Nanobody substitutions against a bacterial DUF6876 domain-containing protein

Target sequence, possibly a single domain of the protein: MLTESGLRQFTGTTQWFRHLSGYLYTDGVQYVAEQGGAYWLLDKILFITRAKARLQEFGVWKLSVREDHTAQLVCEDGNYHKLYDEKIDWTDFPLKKIELWFENGVLILPSEH

Starting nanobody sequence: QVQLQESGGGLVQAGGSLRLSCAASGYDFSSSTNGWYRQAPGKEREFVAAIFSGGGTVYADSVKGRFTISRDNAKNTVYLQMNSLKPEDTAVYYCAARNISRSGARQYWGQGTQVTVSS

Folding the sequences together gives this model.
């Protein structure tokens, strides 16, 4: 079960997983994907990042879920400039928001930085 | 058993077109993300395009505007329409898939199909 307290457990990274994009993700990101039913989100982030060179250095990925189950997926650089923006028509993601960072070929939780 | 079977490769003159197909079986195709990769001799395999289960697409910069990925859920097939082909598009093209569920994801590769673009 995905919880805010469960996310706080990931303060460092002990395990990495290789994604089909060729990028890595951490055990904290795997926790989000498995417990939140969010492998679709991980796939979107990593395949989009692979396709767009300007996202490949550093990206702050934010998913915001609305009460009607729509969501917005945004990627920003480190200076709050929007690099990507997509409306998600429906999701059952269990949290109102989640933030993931893409850095040096690895998708991580902010707490793992 | 999961299978991805590419077809449609061949020899074509520069400026020409080819359409690649990837027939999929053994997993829930409609919930998958599918993609195409290519590998030229002496180079690493590189990303070409992906199509998400919801129909959204992404393309590598080198093929954007020339290649189109599409899917047909009724036929469990992914396509790559390649137009305005160049000699540098010569490679083995691989179909790939991620089948995702609430509790996991599995990744699969096809065997590849050769595309050769002559000048």

The site on the target combines a helical surface, including Tyr39, Asp43, Lys44, Phe47, Ile48 and Ala51, with a strand and loop carrying His19 and Leu20. The nanobody meets it with its three CDR loops and part of its framework. All structures and binding effects here are computed rather than measured, and may be mistaken.

Residues are numbered sequentially along each chain, not by an antibody scheme. Each trial makes one substitution in the parent, the best nanobody so far, and is compared with it.

Trial 1. What does Arg98Lys do in CDR3? Result: The modelled interaction gets weaker. Arg98 forms a salt bridge with target Asp43, hydrogen-bonds to His19 and lies against Leu20. The variant has no reliable pose. Since lysine keeps the charge, arginine's reach and broad hydrogen-bonding tip may be what matter.

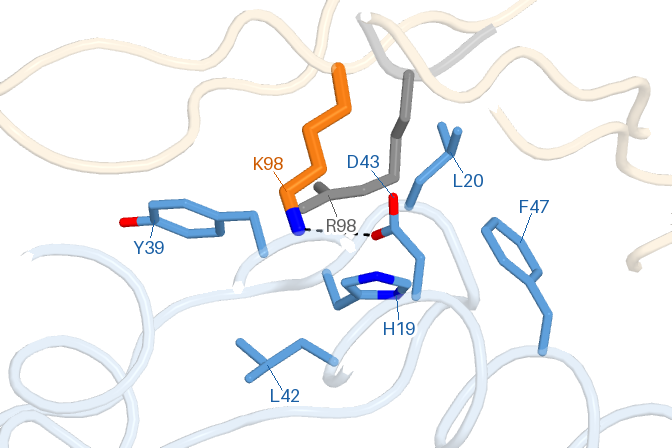
Arg98Lys, with the old side chain gray, the new one orange, and target His19, Leu20, Tyr39, Leu42, Asp43 and Phe47 blue. Dashes in these pictures mark polar contacts in a single prediction; the discussion ignores those that don't recur across predictions.

Trial 2. How does Val58Leu fare in CDR2? Result: It is predicted to weaken binding. Valine rests against target Ile48 and Ala51, whereas the leucine variant cannot be placed with confidence. Both are hydrophobic, so leucine's different branching may fit poorly.

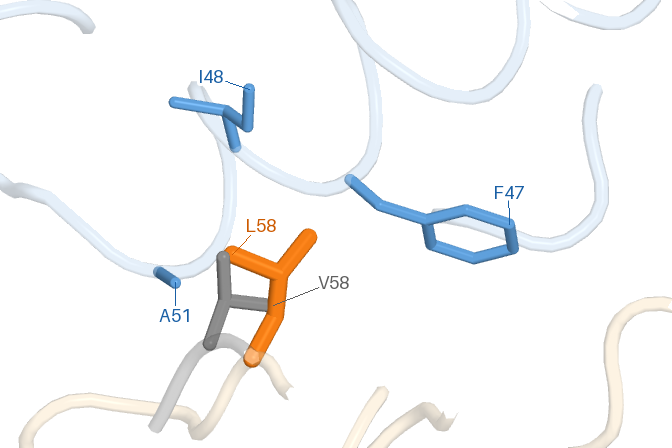
Val58Leu beside target Phe47, Ile48 and Ala51.

Trial 3. What follows from Thr33Tyr in CDR1? Result: Predicted binding weakens. Threonine sits against target Phe47, where a large ring may lack room, though the variant's pose is too uncertain to confirm this.

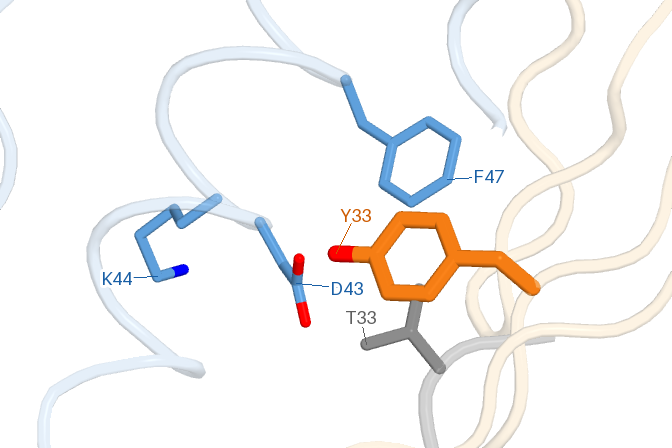
Thr33Tyr with target Asp43, Lys44 and Phe47.

Trial 4. What is the effect of Ser101Trp in CDR3? Result: The modelled interaction stays about the same, and the parent is kept. Neither residue touches the target steadily. Shifts elsewhere, including a new hydrogen bond from binder Thr33 to target Asp43, bring no clear benefit.

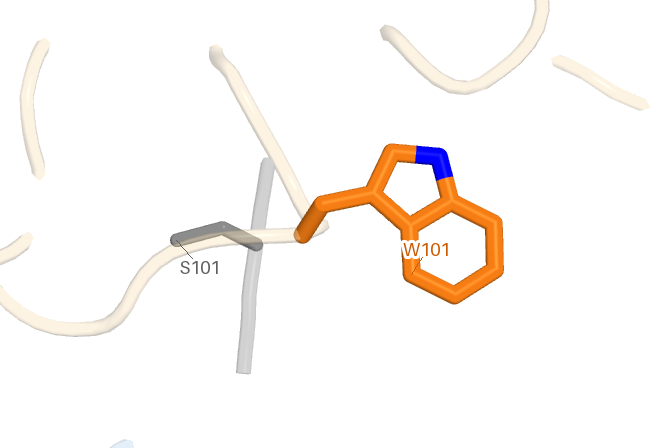
Ser101Trp, with no target residue close enough to draw.

Trial 5. What happens with Phe52His in CDR2? Result: The modelled interaction gets weaker. Phenylalanine lies against target Lys44 and Phe47, and no dependable pose emerges for the variant. A smaller, more polar ring probably suits that aromatic neighbour and the lysine's hydrocarbon stem less well.

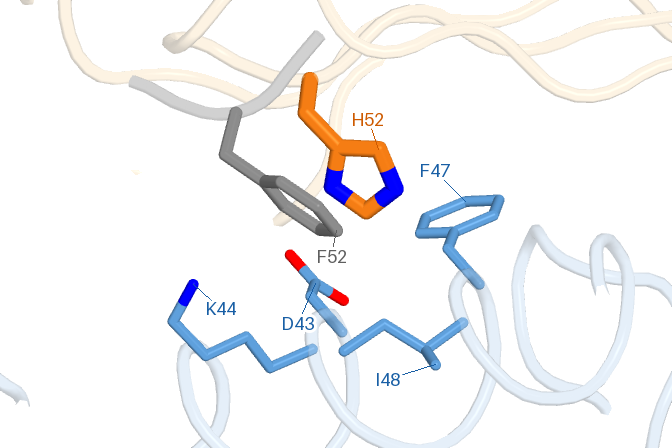
Phe52His with target Asp43, Lys44, Phe47 and Ile48.

Trial 6. How does Arg102Leu fare in CDR3? Result: Predicted binding is essentially unchanged, so the parent stays. Neither side chain holds a target contact. Elsewhere, binder Phe47 and Val58 meet the target's own Phe47, and binder Arg98 hydrogen-bonds to target Tyr25, without evident gain.

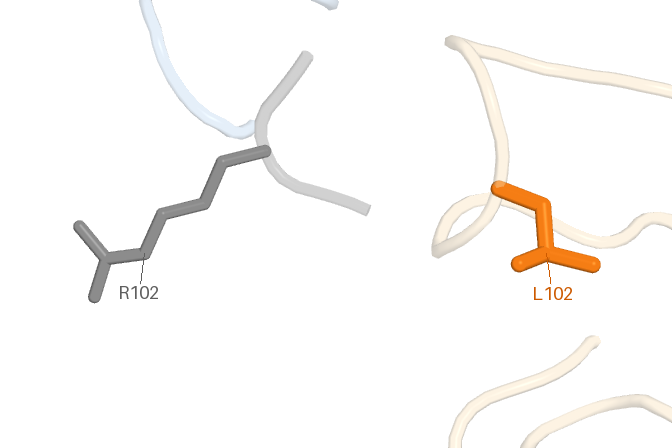
Arg102Leu, with the old binder laid onto the new pose and no target residue near enough to draw.

Trial 7. What does Gly54Asp do in CDR2? Result: The modelled interaction gets much stronger, and this variant becomes the parent. Glycine has no steady contact, while aspartate forms a salt bridge with target Lys44, apparently outweighing repulsion from nearby target Glu86. Binder Thr33 and Phe52 also gain contacts with target Asp43, and the two chains' Phe47 residues meet.

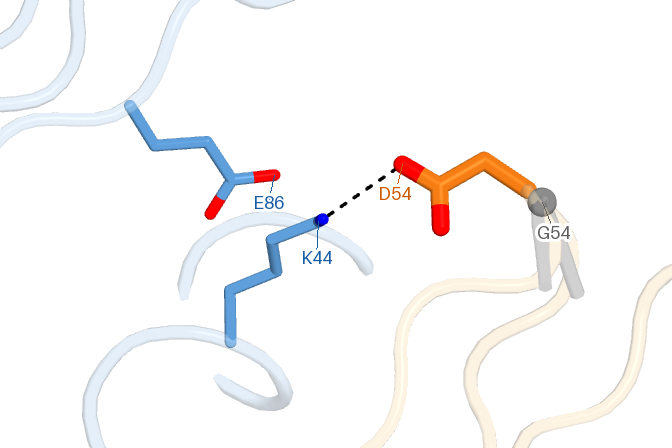
Gly54Asp with target Lys44 and Glu86.

Trial 8. What comes of Gln107Asn in CDR3? Result: It is predicted to strengthen binding and is carried forward. Glutamine touches target His19 and Leu20 and hydrogen-bonds to the Leu20 backbone. Asparagine gives up His19 but adds a bond to the backbone of target Arg18, suggesting that the shorter amide is better placed. Binder Arg98 gains a hydrogen bond to target Tyr25 while losing some packing.

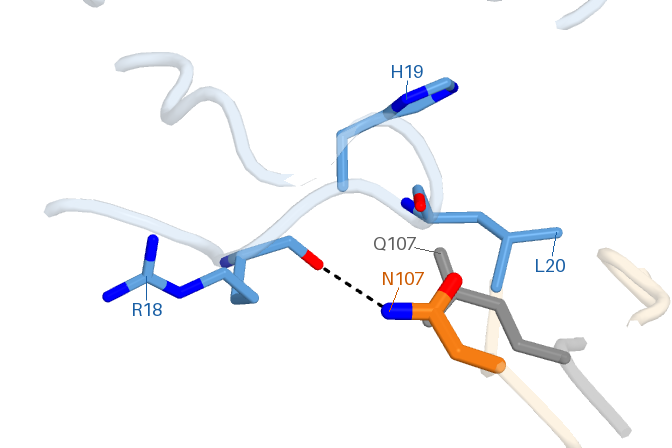
Gln107Asn with target Arg18, His19 and Leu20.

Trial 9. What is the effect of Val58Ile in CDR2? Result: The modelled interaction holds level, and valine stays. Both residues contact target Phe47, Ile48 and Ala51. Isoleucine shares valine's branch at the beta carbon, which may explain why it is tolerated where leucine is not.

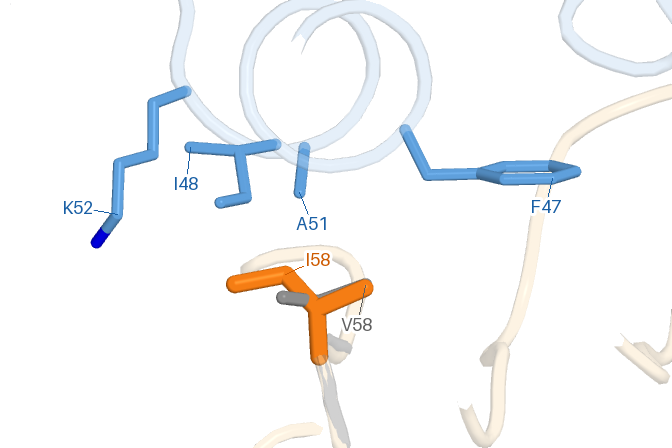
Val58Ile with target Phe47, Ile48, Ala51 and Lys52.

Trial 10. What happens with Asp54Lys in CDR2? Result: Predicted binding weakens sharply. The salt bridge to target Lys44 disappears, and the new lysine finds no steady partner, not even target Glu86. Reversing the charge plausibly turns attraction to Lys44 into repulsion.

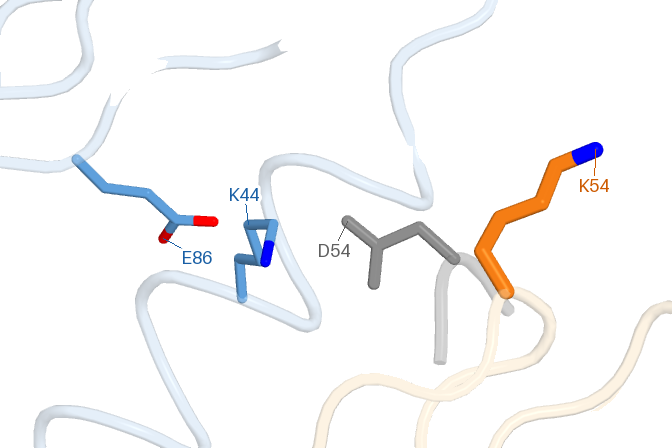
Asp54Lys with target Lys44 and Glu86.

Trial 11. How does Asn107Thr fare in CDR3? Result: The modelled interaction gets weaker. Threonine still touches target Leu20 but loses the hydrogen bonds to the Arg18 and Leu20 backbone, so its short hydroxyl side chain seems unable to replace the amide. Binder Arg98 also loses its bond to target Tyr25.

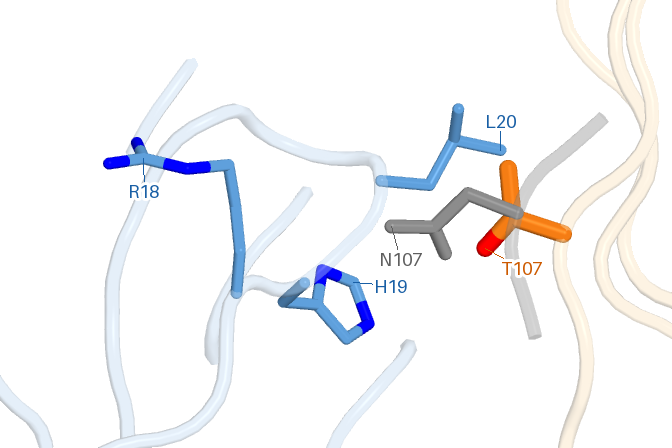
Asn107Thr with target Arg18, His19 and Leu20.

Trial 12. What does Phe52Tyr do in CDR2? Result: It is predicted to weaken binding greatly. Either ring lies against target Asp43, Lys44 and Phe47, but with tyrosine, binder Asp54 loses its salt bridge to Lys44 and binder Thr33 its packing against Asp43. The added hydroxyl may therefore do its harm by disturbing neighbours.

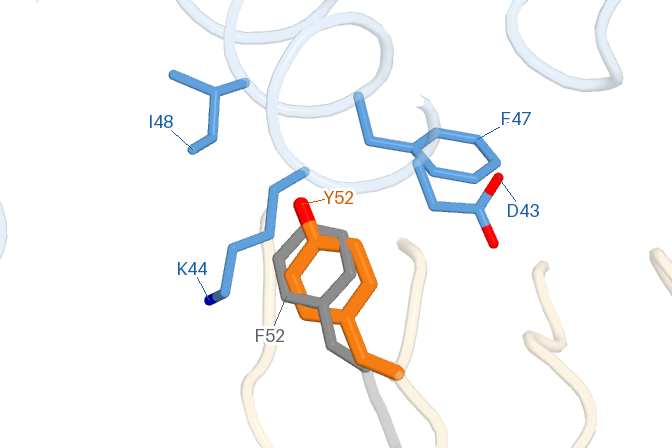
Phe52Tyr with target Asp43, Lys44, Phe47 and Ile48.

Trial 13. What follows from Asp54Asn in CDR2? Result: The modelled interaction gets much weaker. Asparagine only grazes target Lys44, aspartate's salt-bridge partner. The two side chains are nearly the same shape, which points to the negative charge as the useful feature.

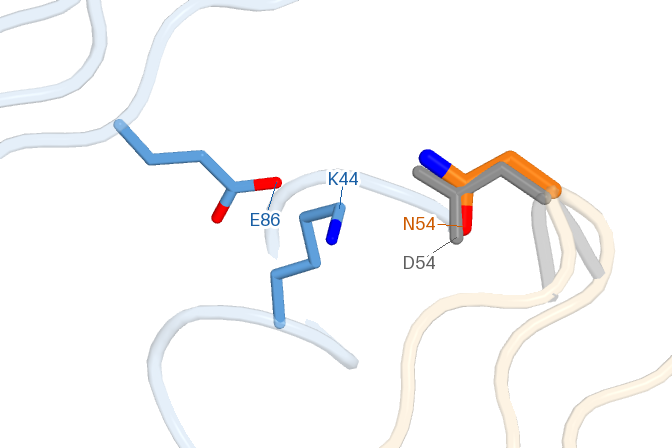
Asp54Asn with target Lys44 and Glu86.

Trial 14. What happens with Asn99Val in CDR3? Result: Predicted binding strengthens, making this the new parent. Neither residue contacts the target steadily, and binder Arg98 loses its hydrogen bond to target His19, so the contacts do not explain the gain.

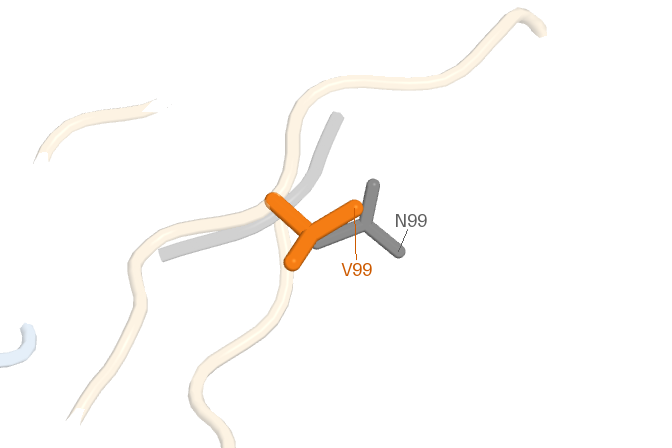
Asn99Val, with no target residue close enough to draw.

Trial 15. What comes of Phe52Val in CDR2? Result: It is predicted to weaken binding. Valine keeps contact with target Asp43 and picks up Trp40, but no longer reaches Lys44 or Phe47. Binder Val58 also parts from target Ala51. A small hydrophobic group apparently cannot cover the same surface as the ring.

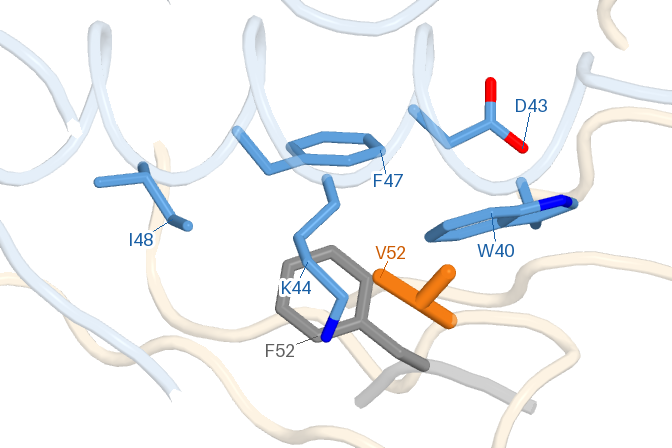
Phe52Val with target Trp40, Asp43, Lys44, Phe47 and Ile48.

Trial 16. How does Asn34Met fare in CDR1? Result: The modelled interaction is much the same, and the parent stands. Neither residue makes a lasting target contact, consistent with a position outside the interface.

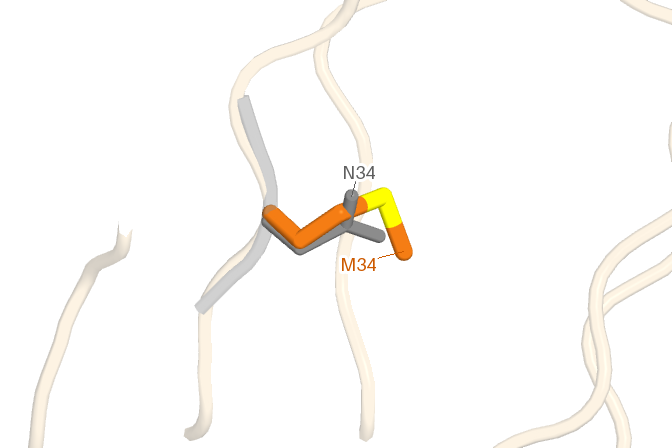
Asn34Met, with no target residue near enough to show.

Trial 17. What does Gly56Ser do in CDR2? Result: Predicted binding shows no clear change, so glycine stays. Serine adds a hydrogen bond to target Lys44 where glycine has no steady contact. That lysine already pairs with binder Asp54, so another partner may add little.

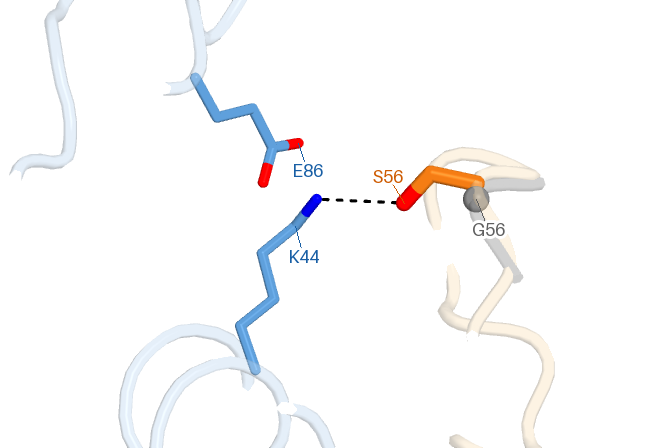
Gly56Ser with target Lys44 and Glu86.

Trial 18. What is the effect of Asn107Gln in CDR3? Result: The modelled interaction gets weaker, and asparagine is retained. Glutamine regains contact with target His19 but loses the bond to the Arg18 backbone, while binder Arg98 switches its hydrogen bond from target Tyr25 to His19. This supports the reading that the amide's reach matters.

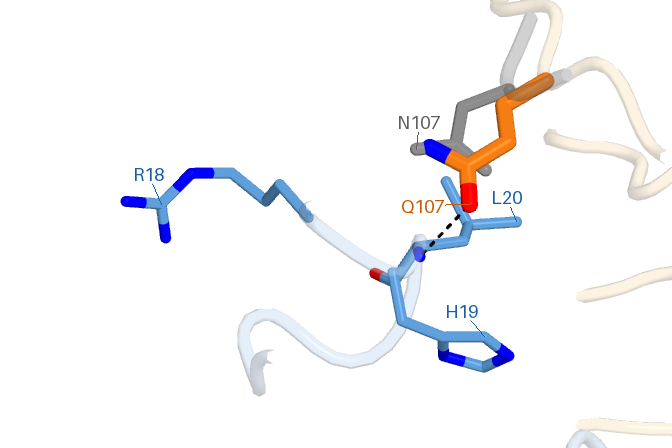
Asn107Gln with target Arg18, His19 and Leu20.

The best design in the series carries Gly54Asp, Asn99Val and Gln107Asn, and its modelled interaction is much stronger than that of the starting nanobody, with a confidently predicted interface.

Final sequence: QVQLQESGGGLVQAGGSLRLSCAASGYDFSSSTNGWYRQAPGKEREFVAAIFSDGGTVYADSVKGRFTISRDNAKNTVYLQMNSLKPEDTAVYYCAARVISRSGARNYWGQGTQVTVSS

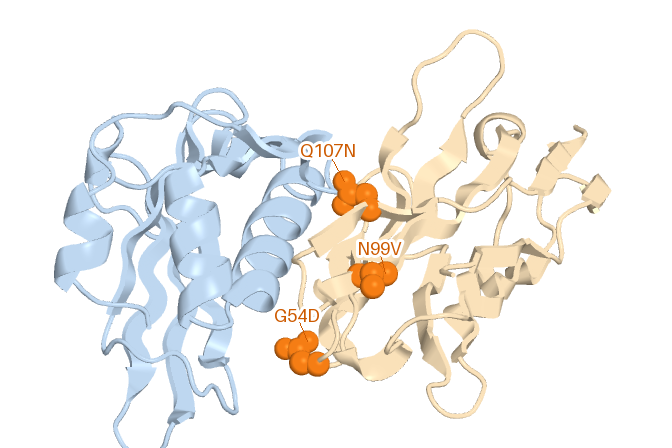
The whole final complex, with the target pale blue, the binder pale orange and the side chains that differ from the start as orange spheres.

Along the target's helical surface, the predictions favor a negative charge at binder position 54 to pair with target Lys44, phenylalanine at 52 to cover target Asp43, Lys44 and Phe47, and valine or isoleucine at 58 against target Phe47, Ile48 and Ala51. They prefer the compact threonine to tyrosine at binder position 33, and arginine to lysine at 98, where it reaches target Asp43 and Tyr25.

Around target Leu20, they favor asparagine at binder position 107 for its hydrogen bonds to the target backbone. Valine is preferred at binder position 99 for reasons that remain unclear. Binder Tyr37, Ala96 and Trp109 also contact target Leu20, binder Ile100 and Ala105 meet target Tyr39, and binder Phe47 lies against target Phe47, Arg50 and Ala51, though none of these is varied here.

The predicted penalties are largest for neutralizing or reversing the charge of binder Asp54 and for adding a hydroxyl to Phe52. The predictions also argue against histidine or valine at 52, leucine at 58, and threonine or glutamine at 107.